Mutations in a nanobody designed against a bacterial DUF1659 domain-containing protein

The starting design is a 112-residue nanobody (VHH) that sits against a helical surface of a bacterial DUF1659 domain-containing protein, mainly through its CDR2 loop. All structures are computed, and every change in binding reflects how a structure prediction rates the interface rather than a measurement.

Target sequence: MKGGLVMPVVVIPYDSRLQLNLVTGTDPESGKPIIKRTYFNNVKESAAEQDIFDVATQLVSLQKDSLDSIELTKNFELTS

Starting nanobody sequence: EVQLVESGGGLVQAGGSLRLSCVASGITLRGRVLAWYRQPPGNERDWVATILNGVTLYADSVKGRFTVSRDNAKNTLYLQMNSLEPEDTATYYCWDFRSKIWGQGTLVTVSS

Predicted structure:
Amino acid sequence: MKGGLVMPVVVIPYDSRLQLNLVTGTDPESGKPIIKRTYFNNVKESAAEQDIFDVATQLVSLQKDSLDSIELTKNFELTS
Amino acid sequence: EVQLVESGGGLVQAGGSLRLSCVASGITLRGRVLAWYRQPPGNERDWVATILNGVTLYADSVKGRFTVSRDNAKNTLYLQMNSLEPEDTATYYCWDFRSKIWGQGTLVTVSS
Repeated sequence: MKGGLVMPVVVIPYDSRLQLNLVTGTDPESGKPIIKRTYFNNVKESAAEQDIFDVATQLVSLQKDSLDSIELTKNFELTS
Repeated sequence: EVQLVESGGGLVQAGGSLRLSCVASGITLRGRVLAWYRQPPGNERDWVATILNGVTLYADSVKGRFTVSRDNAKNTLYLQMNSLEPEDTATYYCWDFRSKIWGQGTLVTVSS
């Protein structure tokens, strides 16, 4: 039965998770890179992706391990 | 001329709190990647925290206890240090990734 008012959906953002994947070595059996994962939770959803990338790359530049990739996970709640 | 001047260090008891300041001149801190580092006696400089706009990252050893912030009106970077431990004893430096300059440092000594 569809006859009532439909309220607009509300999108509630949660904090994002930043994941840095760093190359720490090479597996002698497979020849594939060995990856260490470092996580930062509680990255504000409103933070600009360029700013997140810039912080991550600058931070990694001070470490001996090279940057393989950067992942950003965003989470949202949908309600009405 | 670009300068970063740290202040606010001193002697504090374990469990205590301290706020460090880094005042910049010759540059505007707004929109820059800034960091705090520390050098414990006889050791290398270690990363503590980094800030850009709304992004803050912390070393595991200080997460939950330290808060980095910036006051653009005062052109000043802050480090609020709570629940201090003797292991936090170090000279604390601010760093600007763009100009690649260090401040002179401010000594924090945490006694047990």

Residues are numbered sequentially along each chain, not by an antibody scheme. In CDR2, binder L52 and V55 lie against target D51 and V55, with binder V55 also touching target I52. Binder N53 hydrogen bonds to target D51, and binder L57 reaches target V55 and the strand residues L18 and F40. Further along the helix, binder V33 in CDR1 meets target Q58, and binder F97 in CDR3 covers target Q58 and L62. The framework residues Y37 and W47 rest on target L62 and L59, respectively.

All mutations are in the binder. Each variant is compared with the parent sequence, meaning the best design up to that point, which is replaced only when a variant ranks higher.

L57P, in CDR2, is predicted to be deleterious. The leucine fills a hydrophobic patch formed by target L18, F40 and V55, whereas the proline variant has no reliable binding pose. Proline has a shorter reach and restricts the backbone, either of which could disturb this contact.

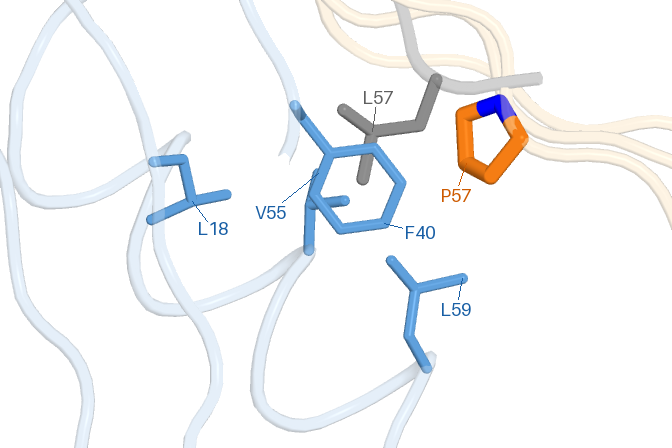
L57P beside target L18, F40, V55 and L59, with the old side chain in gray, the new one in orange and target residues in blue. Each close-up shows one of several predicted models, with close polar atoms joined by dashes; some don't hold up in repeat predictions, and the text doesn't count them.

L57F also ranks lower than the parent sequence. Phenylalanine keeps the position hydrophobic, yet the nanobody can no longer be placed with confidence. The patch around target L18, F40 and V55 seems to select for shape, and a rigid ring may not fit where branched leucine does.

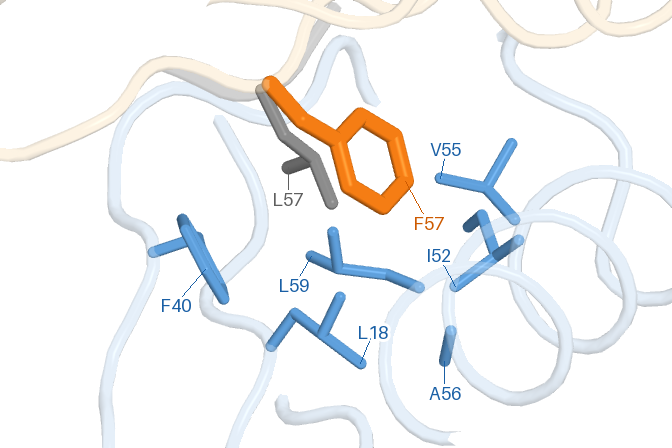
L57F laid onto the earlier design's pose, near target L18, F40, V55 and L59.

F97N, in CDR3, is predicted to be beneficial and enters the parent sequence. Phenylalanine contacts target Q58 and L62, while asparagine retains only Q58. A small amide may be a better neighbor for the polar glutamine, although the contacts alone do not explain why giving up L62 should help.

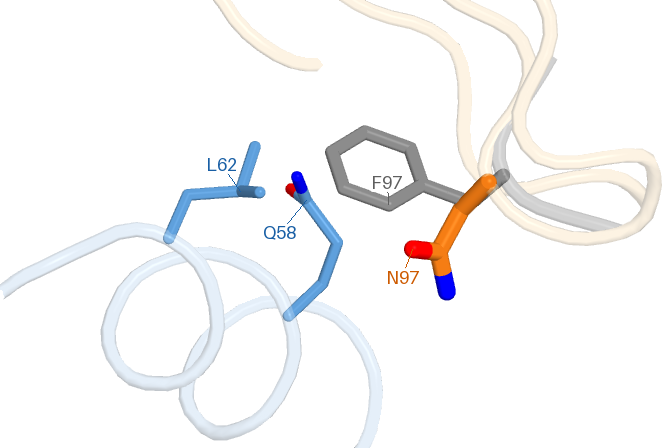
F97N with target Q58 and L62.

For N53L, in CDR2, the prediction is strongly harmful. Asparagine hydrogen bonds to target D51, and with leucine the pose becomes uncertain. The two side chains are similar in size, so the likely cost is replacing a hydrogen bond donor with hydrocarbon beside a carboxylate.

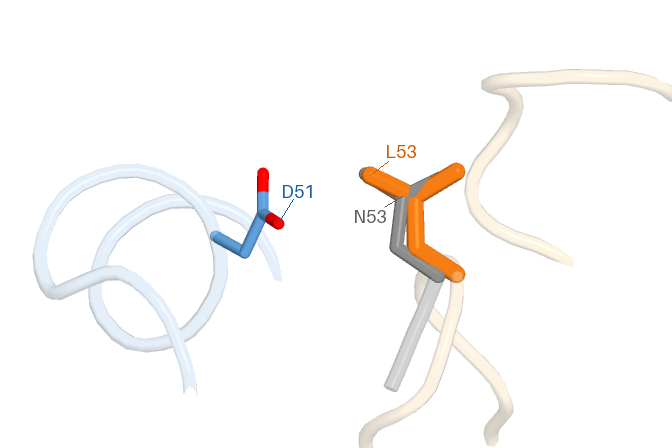
N53L laid onto the earlier design's pose, next to target D51.

L57F, now in the parent sequence containing N97, ranks far lower. Again no dependable pose replaces the leucine's packing against target L18, F40 and V55. The ring is thus disfavored in both backgrounds.

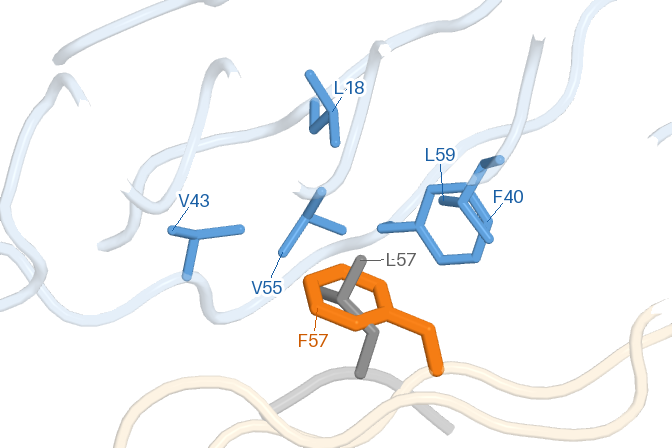
L57F among target L18, F40, V43, V55 and L59.

Combining V33N with L57F is predicted to be strongly deleterious. The pair replaces the valine against target Q58 and the leucine in the hydrophobic patch, and the binding mode is left unresolved. Because L57F does comparable harm alone, the result says little about asparagine at position 33.

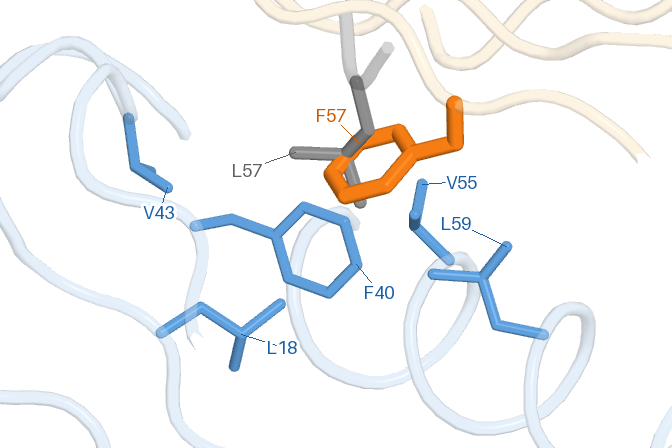
L57F in the double mutant, with target L18, F40, V55 and L59.

V33R with V55K ranks far below the parent sequence. Binder V33 ordinarily touches target Q58, and binder V55 nestles against target D51, I52 and V55, but the variant has no credible pose. Long, charged side chains may be hard to accommodate in place of compact valines, even with an aspartate nearby. Their separate effects are unknown.

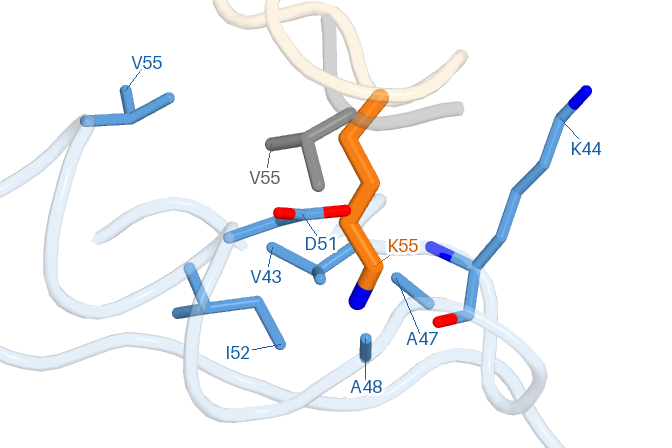
V55K laid onto the earlier design's pose, near target A47, D51, I52 and V55.

The pair V33L and N97I is also predicted to be very harmful. Both original residues lie against target Q58, and their replacements leave the docking uncertain. Extra hydrophobic bulk may crowd the glutamine, but neither mutation can be blamed individually.

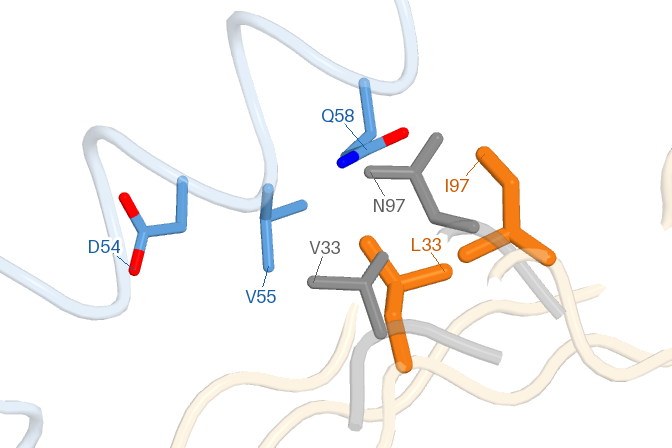
V33L and N97I with target D54, V55 and Q58.

T50E, in CDR2, ranks much lower. Threonine sits against target V55, and the glutamate variant yields no trustworthy complex. A longer side chain probably fits poorly here, and burying its charge against a valine would add to the cost.

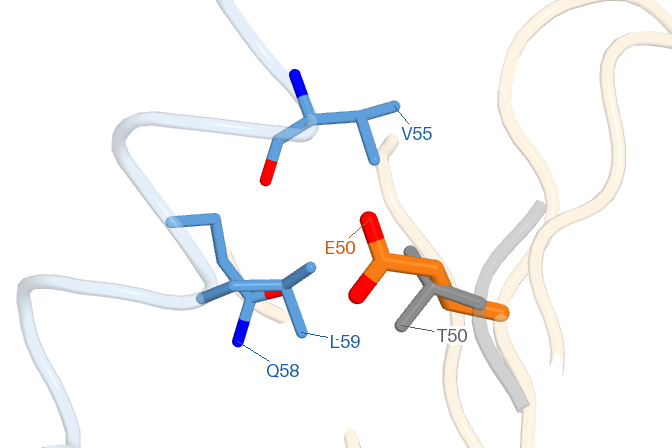
T50E laid onto the earlier design's pose, beside target V55, Q58 and L59.

V55Y together with Y58D is predicted to be strongly deleterious. Binder V55 contacts target D51, I52 and V55, whereas binder Y58 only grazes target F40. The variant does not settle into a convincing pose. Crowding by the new tyrosine is plausible, although the aspartate could also contribute.

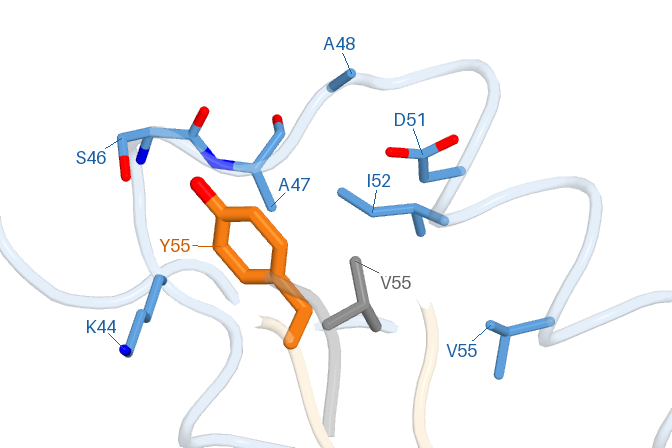
V55Y laid onto the earlier design's pose, near target A47, D51, I52 and V55.

G54E, in CDR2, is predicted to be helpful and joins N97 in the parent sequence. Glycine makes no consistent contact with the target, but glutamate hydrogen bonds to target S46 and rests against A47. The gain probably comes from extending the interface onto this target loop with a long, polar side chain.

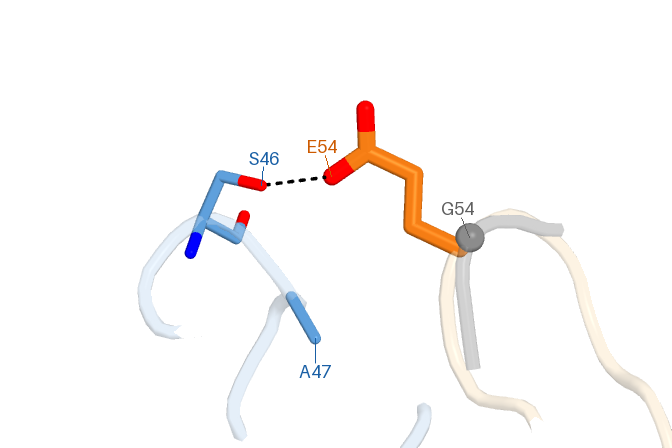
G54E with target S46 and A47.

N53R with T56L ranks higher, and both mutations are carried forward. Arginine replaces the hydrogen bond to target D51 with a salt bridge, and binder W95 gains a contact with target Q58. Neither threonine nor leucine at position 56 touches the target consistently. The charge pair is the more obvious explanation, but this variant does not separate the two mutations.

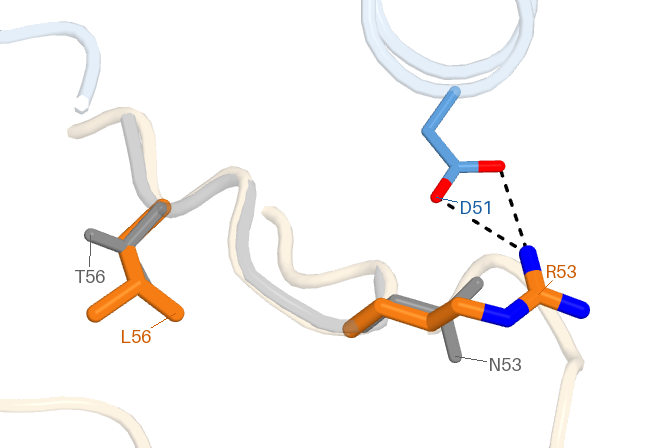
N53R and T56L, shown with target D51.

R53Q with N97S is predicted to be deleterious. Glutamine still touches target D51 but forms no salt bridge, while serine keeps the contact with target Q58. Elsewhere, Q58 loses its contact with binder W95 and the hydrogen bonds it receives from binder Y37 and T50 in the parent sequence. The decline could stem from either the missing charge or the looser hold on Q58.

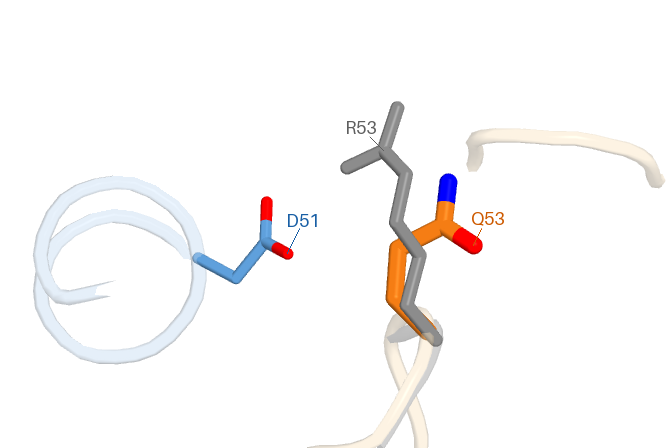
R53Q next to target D51.

E54I ranks far lower than the parent sequence. Glutamate hydrogen bonds to target S46 and lies against S46 and A47, whereas isoleucine makes no lasting target contact. Glycine also lacks these contacts, so their loss may not be the whole explanation. A side chain branched close to the backbone may additionally strain this part of CDR2.

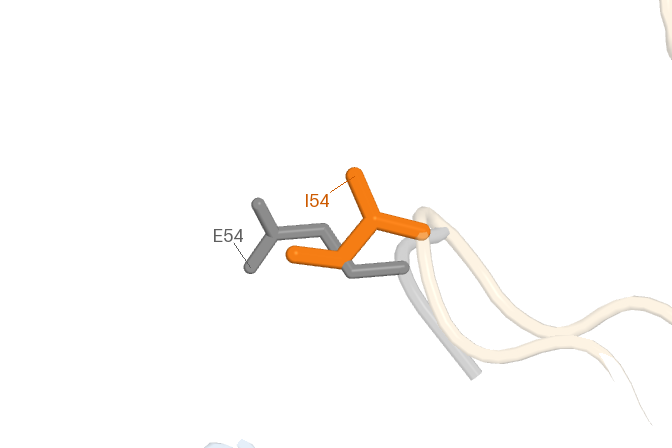
E54I with the old binder laid onto the new pose, where no target residue is close enough to be drawn.

The combination of R53H and N97F is predicted to be harmful. Histidine offers target D51 a hydrogen bond in place of the salt bridge. Phenylalanine spreads across target Q58, L59 and L62, and binder L57 gains a contact with target L18. However, binder Y37 and T50 lose their hydrogen bonds to Q58, and binder V33 loses contact with target D54. The added hydrophobic packing does not appear to offset these losses. The result agrees with the earlier preference for N97, though position 53 may share responsibility.

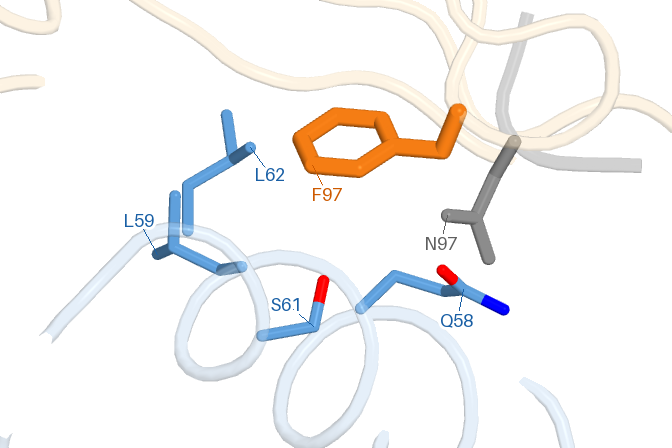
N97F with target Q58, L59, S61 and L62.

E54K is predicted to be neutral, and the parent sequence keeps E54. Lysine preserves the packing against target S46 and A47 without the hydrogen bond. Since reversing the charge makes little difference, the position seems to favor a long, flexible, polar side chain that reaches the loop, with no requirement for that particular bond.

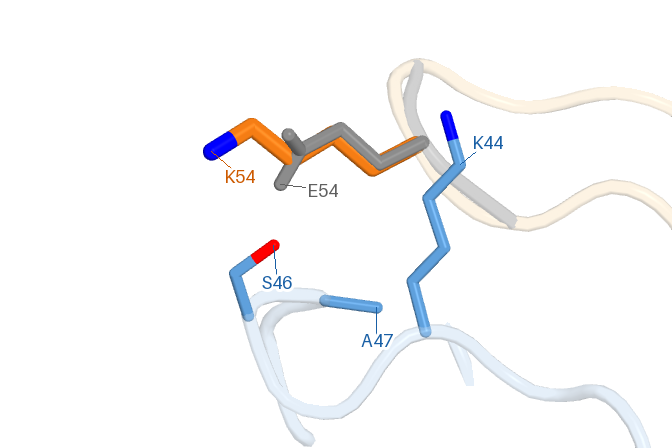
E54K beside target K44, S46 and A47.

L57G ranks far lower. In this parent sequence the leucine lies against target F40 and V55, and removing its side chain leaves no well-supported pose. Together with the proline and phenylalanine variants, this suggests that the patch needs to be filled by something close to leucine in size and shape.

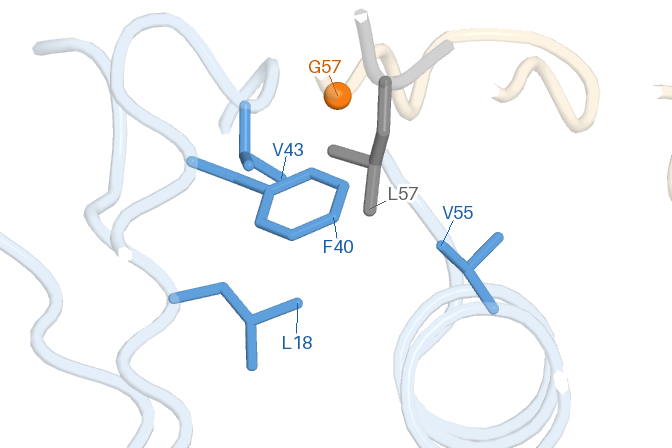
L57G with target L18, F40, V43 and V55.

R53K is predicted to be harmless, with no clear gain, so R53 is retained. Lysine keeps both the packing and the salt bridge with target D51. This supports the view that a positive charge on a long side chain matters more than the particular shape of arginine.

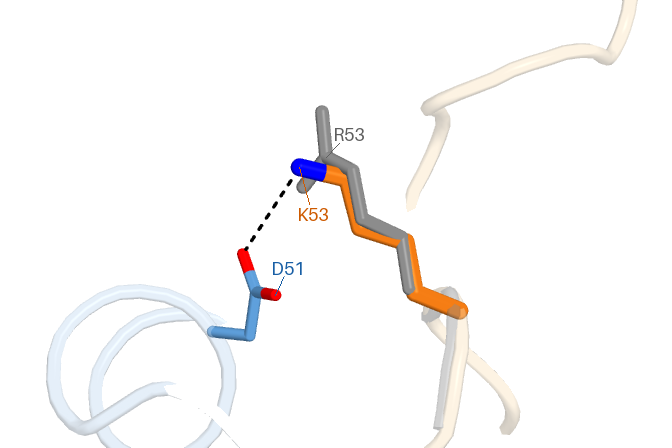
R53K next to target D51.

For T50Y with R53M, the prediction is strongly deleterious. Threonine contacts target V55 and hydrogen bonds to Q58, arginine pairs with target D51, and without them the nanobody has no reliable placement. Tyrosine may be too large for position 50, and methionine cannot form a salt bridge, but their contributions are not separated.

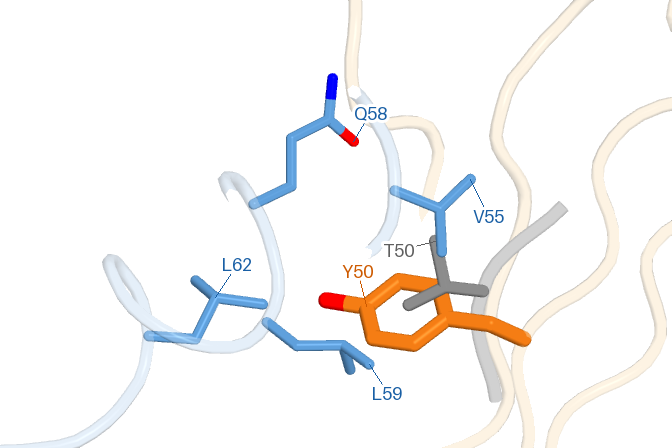
T50Y among target V55, Q58, L59 and L62.

The best design overall carries N53R, G54E, T56L and F97N. It ranks far higher than the starting design, and its interface is predicted with confidence.

Final nanobody sequence: EVQLVESGGGLVQAGGSLRLSCVASGITLRGRVLAWYRQPPGNERDWVATILREVLLYADSVKGRFTVSRDNAKNTLYLQMNSLEPEDTATYYCWDNRSKIWGQGTLVTVSS

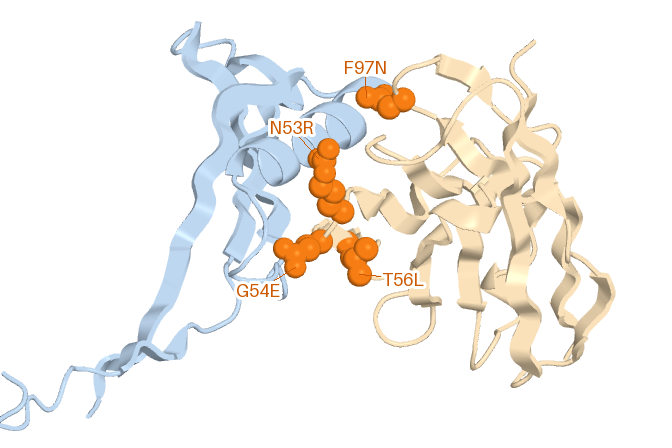
The whole final complex, with the target in pale blue, the binder in pale orange and the side chains that differ from the start as orange spheres.

Against this target, the predictions favor a closely fitted hydrophobic center with polar contacts around it. Binder L52, V55 and L57 cover target I52, V55 and F40 between them, with leucine preferred over every alternative tried at position 57. Binder W47 rests on target F40 and L59, and binder Y37, W95 and W102 surround target L62, although these aromatic residues and L52 are not tested by mutation.

At the edge of that center, the predictions favor arginine or lysine at binder position 53 to pair with target D51, and glutamate or lysine at position 54 to reach target S46 and A47. Target Q58 appears best served by compact neighbors, binder V33, T50 and N97, with hydrogen bonds from binder T50 and Y37. The predictions argue against proline, glycine or phenylalanine at position 57, hydrophobic residues at 53, isoleucine at 54 and glutamate at 50. Larger side chains at positions 33, 50 and 55, and hydrophobic ones at 97, also fare poorly, although much of that evidence comes from paired mutations.